Q: What is the target?

A: It is an M67 family metallopeptidase from Thermococcus, possibly just one domain of it. The binder is a 113-residue nanobody.

Q: Here is the target sequence: MRLVIRQDDLKEIIKMTERSAVEVCGFLFGRREGNDFIVEEIRFIPNRLNSPTAFEMEPLEMVKAIDGAEERGLGVVGIFHSHLKCPPRPSGRDLKGMRLWPVVWLIVTSKGEVRAWILKEGKVEAVEVEDEVDSVRGDIEELAKSVRRGMFNGGGTEKELEELRIEAHAQRELD

And here is the starting nanobody: DVQLVESGGGLVQPGGSLRLSCAASESIASIPILAWYRQGPGEQRELVAVIINPRSPSYADSVKGRFTISRDNAKNMVYLLMSNLRPEDTAVYYCNRPRREPWGQGTQVTVSS

Modelled complex:
Amino acid sequence: MRLVIRQDDLKEIIKMTERSAVEVCGFLFGRREGNDFIVEEIRFIPNRLNSPTAFEMEPLEMVKAIDGAEERGLGVVGIFHSHLKCPPRPSGRDLKGMRLWPVVWLIVTSKGEVRAWILKEGKVEAVEVEDEVDSVRGDIEELAKSVRRGMFNGGGTEKELEELRIEAHAQRELD
Amino acid sequence: DVQLVESGGGLVQPGGSLRLSCAASESIASIPILAWYRQGPGEQRELVAVIINPRSPSYADSVKGRFTISRDNAKNMVYLLMSNLRPEDTAVYYCNRPRREPWGQGTQVTVSS
């Protein structure tokens, strides 16, 4: 299971996260092909809370964005938001949202860490993040530094949450 | 697929009130967004009010302070309470999930001056 996202779009989310004193959030629009969630468009939505520790997308802007994407033949394949001081793992608030939005949840930190998650059958599972480079001559090392794949066998159990904490300690390392 | 059926429209005087209802054929408890749209004569359909599960409403500027959206997940109902109605509110009103075809028949609201 993979989230496939253009490198430039992912860089924009990271850049906006670094520039913001509050959590940023928005939609990943695209389509599903087999086990791949293909992101074709990103859309930032205003964070109604204006908070460094929580987000809530402005509801009217959410619907306008979804309706507009539908007119372009695109669906919601994911939701993204930032963590300014926390690891790129679902919070308790995020888990409540994931029940209502059973799509990919992309979490980006102010350090440029990137992880993706989905709730399947009551379990939080890691989703592989695959970034597409429009240029085949792109520097692979630079690309790896801007994107870090996170893969966890997680879920709603205490043991699965402990596994997420263990993976957090492994630290995202750029070589 | 969830079918949504609108009702409660009618003819009302300016300044009057109406309550629109939207009955769902199946549970709405897991539906994150429900909305009311309207389409006036010769106009494009426009978004009027949104409610995020369970109770986060938002409104178009043209109706803010006059309309109230609510949802009752236990009864599979969505409501639009319209107050201080104006001739400009004359439209067919639709209840739907974003991006979902087909649309219902809607319910006509006519505010005659």

Where do they meet?

A: The target's site includes helical residues P59, L60, M62, V63, K64, I66, D67, E70 and L100, plus loop residues R48, E56, E58 and W101. Numbering is sequential along each chain, with no antibody scheme. Every structure here is a computed model, and every binding outcome is a prediction drawn from those models. Each trial mutates the best nanobody so far, called the reference, and is compared with it.

Q: What does I52V, in CDR2, do?

A: It is predicted to boost binding and becomes the reference. Isoleucine packs against target P59 and M62, while valine, one carbon smaller, keeps only P59. The contacts alone do not explain the gain, though the smaller side chain may let the loop sit more comfortably.

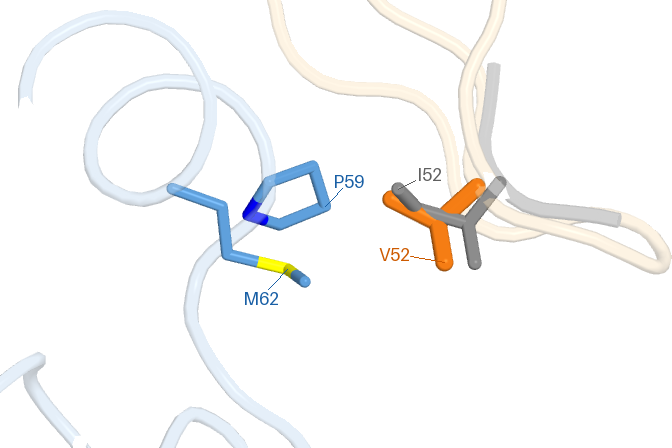
Binder I52V beside target P59 and M62, with the old side chain gray, the new one orange and target residues blue. These views use one predicted model apiece and draw its polar contacts as dashes; the discussion ignores those that don't recur across predictions.

Q: How about S56T and P57V in CDR2, with R100E in CDR3?

A: The set is predicted to be tolerated, with binding about unchanged, and is not kept. Threonine preserves serine's hydrogen bond to target E56 and adds packing on target R48, E56 and P59. Position 57 still bonds to target R48 through its backbone. Position 100 only grazes target E70 with either charge, which may be why reversing it has no evident effect.

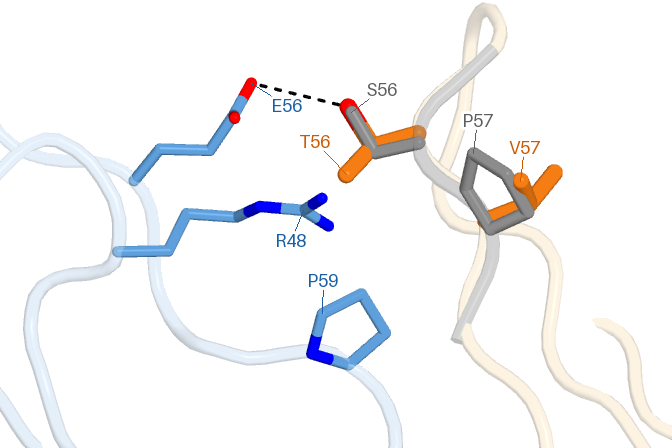
Binder S56T and P57V with target R48, E56 and P59.

Q: What happens with S58F and Y59M in CDR2?

A: They are predicted to diminish binding sharply, and the model yields no reliable complex. In the reference, binder S58 hydrogen-bonds to target E58 and nestles against target P59 and L60, whereas binder Y59 only brushes target L60. Phenylalanine lacks the hydroxyl and is much larger, making it the likelier cause, but the pair is not separated.

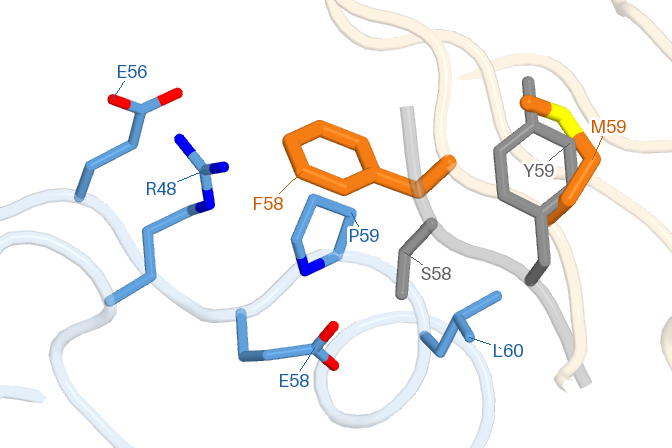
Binder S58F and Y59M with target R48, E56, E58, P59 and L60.

Q: And V50I and N53L in CDR2, with R99L in CDR3?

A: This trial is predicted to be severely damaging, with no dependable placement of the nanobody. In the reference, binder V50 rests on target P59, L60 and V63, binder N53 meets target L100, and binder R99 now only skims target D67. An extra carbon at 50 could crowd the helix, though any of the three mutations may contribute.

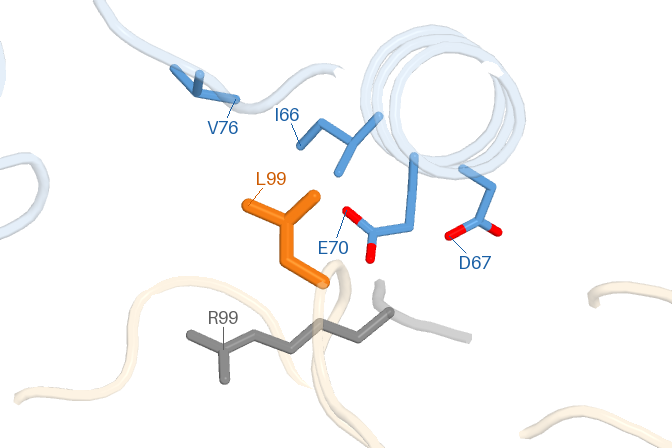
Binder R99L with target I66, D67, E70 and V76.

Q: What about P57H in CDR2 and R99G in CDR3?

A: Together they are predicted to be advantageous, and both enter the reference. Histidine keeps the backbone hydrogen bond to target R48. Glycine makes a backbone hydrogen bond to target D67, which arginine was scarcely reaching. Binder P32 also gains packing on target L100, and binder S56 a hydrogen bond to target R48. Glycine's flexibility may help CDR3 approach the helix, but the credit belongs to the pair.

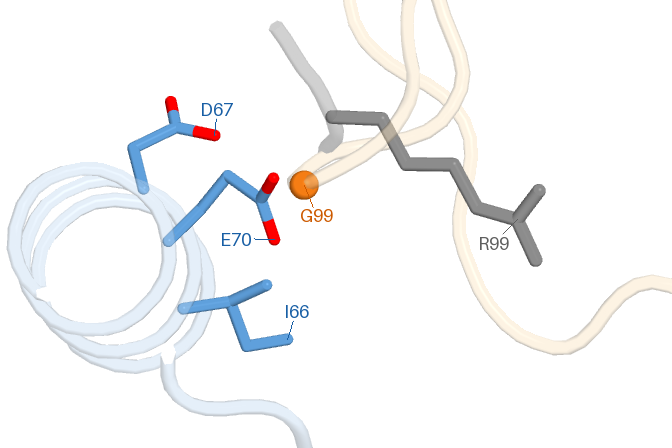
Binder R99G with target I66, D67 and E70.

Q: How do N53G, S56I and H57T fare in CDR2?

A: They are predicted to boost binding, and all are carried forward. Glycine gives up most of the contact with target L100. Isoleucine trades hydrogen bonds to target R48 and E56 for packing on the latter, and threonine retains the backbone bond to target R48. Elsewhere, binder I33 reaches target I66, binder Y37 loses packing on target D67, and binder E101 comes near the like-charged target E70. A better overall seating may outweigh the losses, with no single mutation isolated.

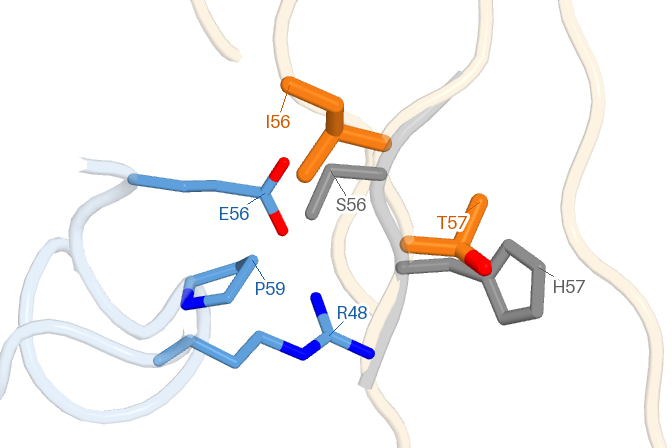
Binder S56I and H57T with target R48, E56 and P59.

Q: What does S58L do by itself?

A: A large drop in binding is predicted, and no convincing complex forms in the model. Leucine cannot replace serine's hydrogen bond to target E58 and needs more room beside target P59 and L60. As a lone mutation, it points to this CDR2 position favoring something small and polar, despite its hydrophobic neighbors.

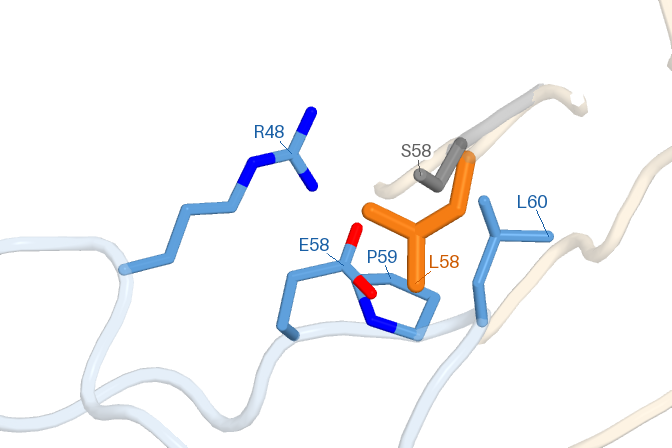
Binder S58L overlaid on the reference pose, with target R48, E58, P59 and L60.

Q: What if S58R comes with P98F and G99P in CDR3?

A: The combination is predicted to be highly damaging, leaving the binding geometry unresolved. Arginine could in principle pair with target E58, but it is far longer than serine. Phenylalanine replaces a compact proline lying on target V63 and I66. Proline at 99 restricts a backbone that had bonded to target D67. Each is a plausible cause.

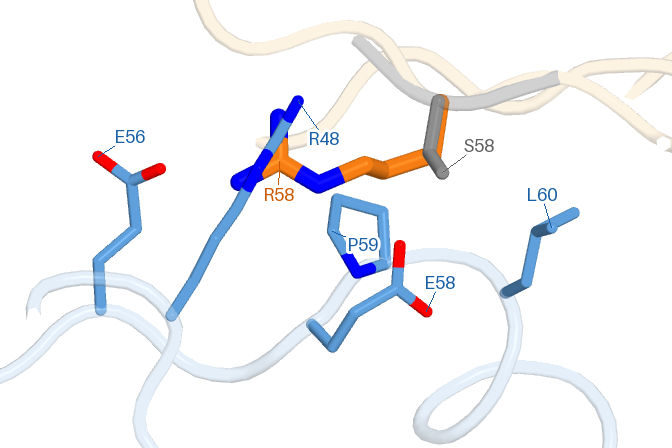
Binder S58R overlaid on the reference pose, with target R48, E56, E58, P59 and L60.

Q: And T57F with S58M, in CDR2?

A: These are predicted to diminish binding greatly, again without a trustworthy complex. The residues they replace supply the backbone bond to target R48 and the hydrogen bond to target E58. Methionine is flexible, yet like leucine it is larger than serine and has no hydroxyl. The phenylalanine's share is unknown.

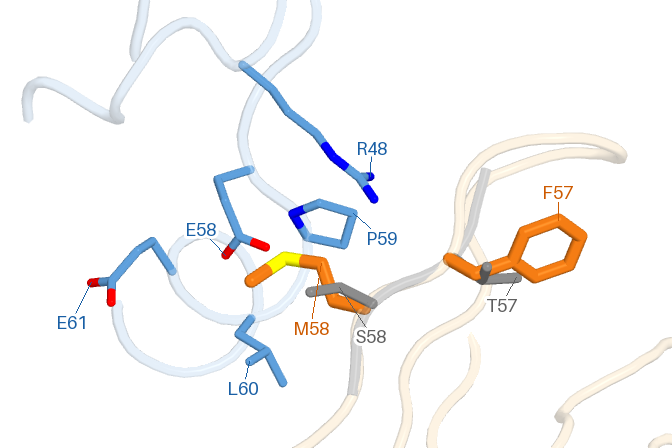
Binder T57F and S58M overlaid on the reference pose, with target R48, E58, P59, L60 and E61.

Q: What is the effect of I56F?

A: It is predicted to be damaging. Isoleucine packs only on target E56, while the ring spreads across target R48, E56 and P59. Touching more residues does not guarantee a better fit, and the contacts leave this loss unexplained. An aromatic ring may simply suit this charged edge poorly.

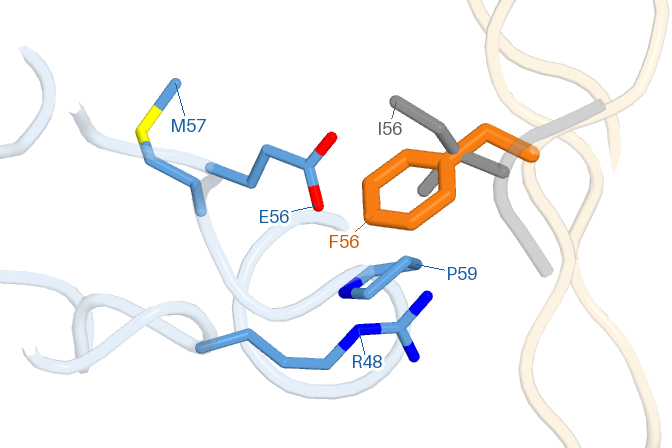
Binder I56F with target R48, E56, M57 and P59.

Q: How about V52T, S58I and Y59A, all in CDR2?

A: The trio is predicted to diminish binding. Binder V52 by now touches both target P59 and M62, and the more polar threonine keeps only P59. Isoleucine at 58 still packs on target P59 and L60 but loses the bond to target E58. Alanine, like tyrosine, hardly meets target L60. Binder Y37 regains packing on target D67, but binder T57 loses its bond to target R48 and binder I33 leaves target I66. The two lost hydrogen bonds probably contribute.

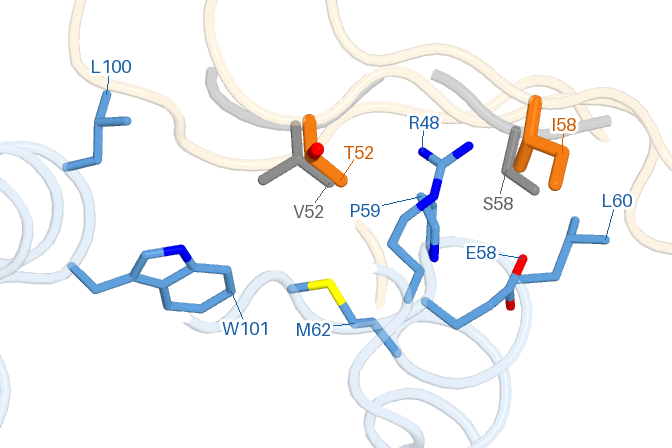
Binder S58I and V52T with target R48, E58, P59, L60, M62, L100 and W101.

Q: What do I33D in CDR1 and S58G in CDR2 do?

A: They are predicted to be damaging. Binder I33 spans target M62, V63, I66 and W101, whereas aspartate keeps only M62 and W101 and puts a charge on a hydrophobic patch. Glycine loses the bond to target E58 and most contact with target P59 and L60, suggesting that smallness alone is insufficient. Binder Y37, V50 and V52 each lose a packing contact too.

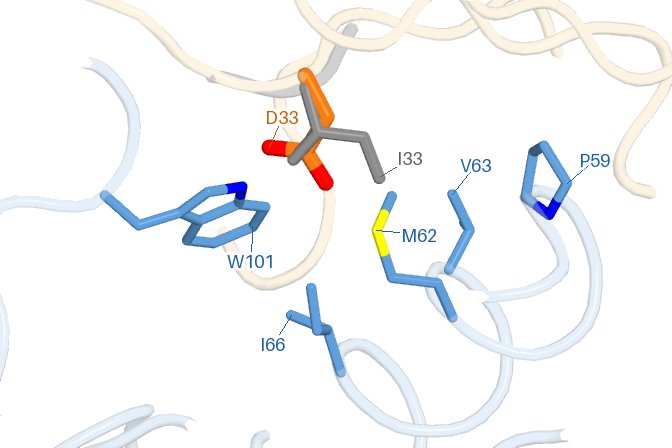
Binder I33D with target P59, M62, V63, I66 and W101.

Q: What about P32T in CDR1, with V50Y and G53P in CDR2?

A: The set is predicted to diminish binding steeply, and the model cannot settle on a complex. It removes a proline lying on target L100 and W101, puts a large ring where valine fits against target P59, L60 and V63, and stiffens a glycine near target L100. Crowding at 50 is plausible but not isolated.

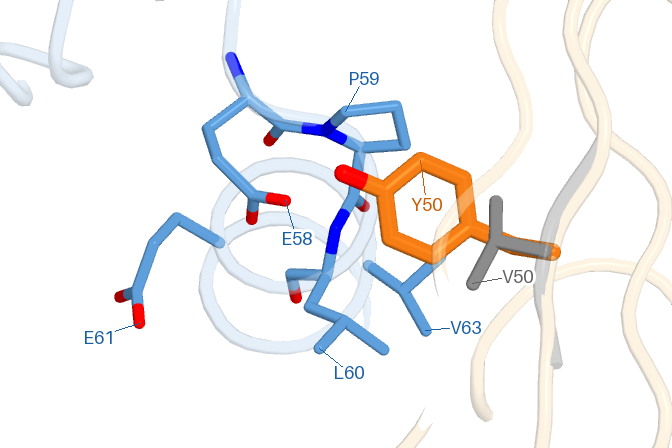
Binder V50Y overlaid on the reference pose, with target E58, P59, L60, E61 and V63.

Q: And V50L alone?

A: It is predicted to be very damaging. Leucine touches the same target residues as valine, P59, L60 and V63, but the surrounding packing suffers: binder I33 loses target I66, binder Y37 loses target V63, and binder L47 loses target L60. The larger side chain seems to prop the surfaces apart, which would also fit the trials containing isoleucine and tyrosine here.

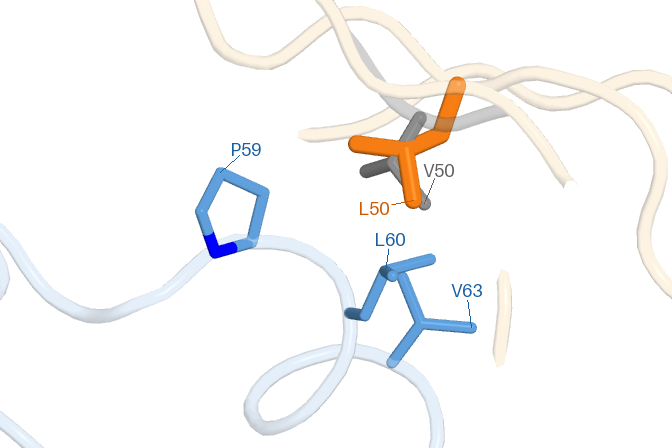
Binder V50L with target P59, L60 and V63.

Q: How do V52L and I56N in CDR2 fare with E101N in CDR3?

A: They are predicted to diminish binding, despite attractive local changes. Leucine reaches beyond target P59 and M62 to target L100 and W101. Asparagine at 56 hydrogen-bonds to target R48 and E56. The negative charge near target E70 disappears, and binder R100 packs there. However, binder I33 and Y37 lose target I66 and V63 respectively, so the new contacts may come at the expense of central packing.

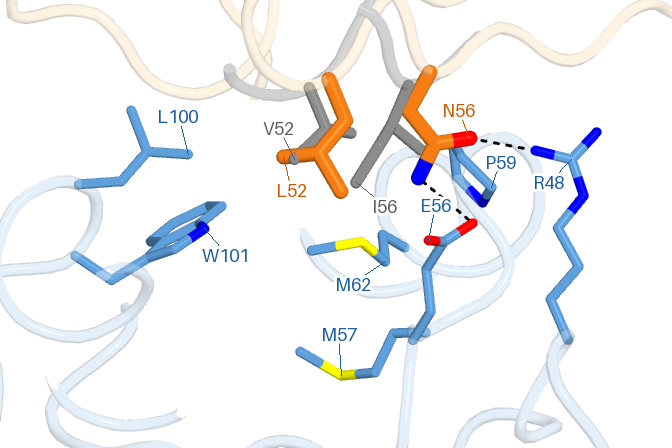
Binder V52L and I56N with target R48, E56, M57, P59, M62, L100 and W101.

Q: What happens with I56E and Y59N in CDR2, plus G99Q in CDR3?

A: This trial is predicted to be damaging. The new glutamate still packs on target E56, but their like charges probably repel. Position 59 stays marginal to target L60. Glutamine loses glycine's backbone bond to target D67 and only grazes target I66, E70 and V76. Binder I33 and Y37 again slip off target I66 and V63.

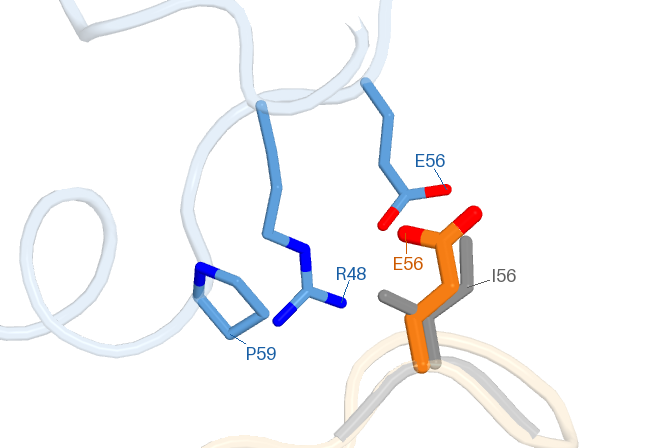
Binder I56E with target R48, E56 and P59.

Q: What does S30R, in CDR1, do?

A: It is predicted to be tolerated, with no real change, and is not adopted. Serine and arginine both make only glancing contact with target L100, so the position probably lies too far out to matter much.

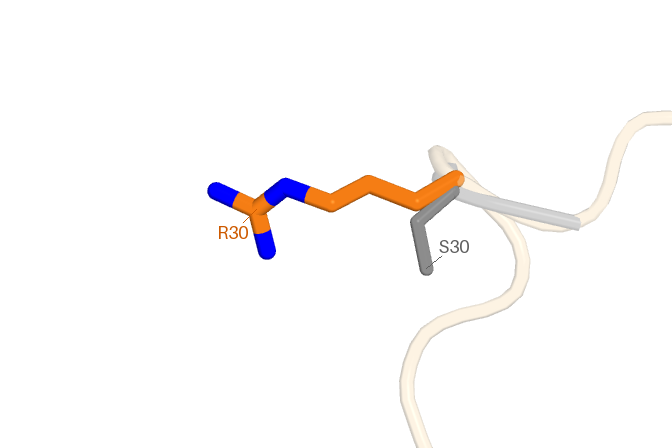
Binder S30R, with no target residue close enough to be drawn.

Q: And P32L in CDR1, with I56T and T57V in CDR2?

A: They are predicted to diminish binding substantially. Leucine still meets target L100 and W101, and valine keeps the backbone bond to target R48, but threonine only skims target R48, E56 and P59. Binder I33 loses target M62, V63 and I66. Since threonine at 56 and valine at 57 were tolerated in an earlier background, the loss of proline may be what displaces neighboring I33, though this is not isolated.

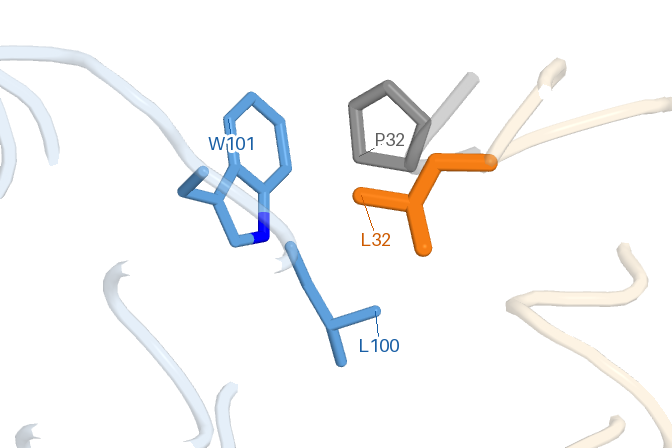
Binder P32L with target L100 and W101.

Q: Which design is best overall?

A: It is the reference carrying I52V, N53G, S56I, P57T and R99G. It is predicted to bind far better than the starting nanobody, and its interface is modeled with confidence.

Its sequence is: DVQLVESGGGLVQPGGSLRLSCAASESIASIPILAWYRQGPGEQRELVAVIVGPRITSYADSVKGRFTISRDNAKNMVYLLMSNLRPEDTAVYYCNRPGREPWGQGTQVTVSS

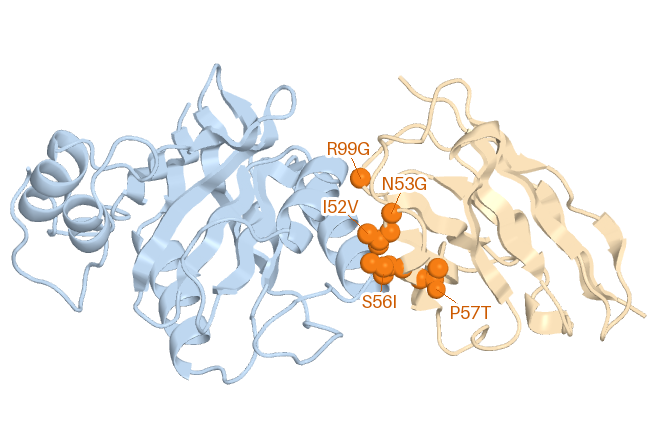
The whole final complex, with the target pale blue, the binder pale orange and side chains that differ from the start as orange spheres.

Q: What does this target want from a binder?

A: The predictions favor close hydrophobic packing on target P59, L60, M62, V63, I66, L100 and W101. The binder supplies it with proline at 32 and 98, isoleucine at 33, valine at 50 and 52, and framework Y37 and L47. Hydrogen bonds border this patch: binder S58 to target E58, the backbone of binder T57 to target R48, and binder Y37 and the G99 backbone to target D67. Isoleucine is favored over phenylalanine at binder 56, while positions 30 and 100 appear permissive.

Above all, the predictions favor keeping serine at binder 58 and nothing larger than valine at 50. Less firmly, since the mutations come in groups, they argue against negative charge at 33 or 56 and against replacing P32 or G99. They disfavor adding contacts at the rim when that loosens the packing of binder I33 and Y37 on the target helix.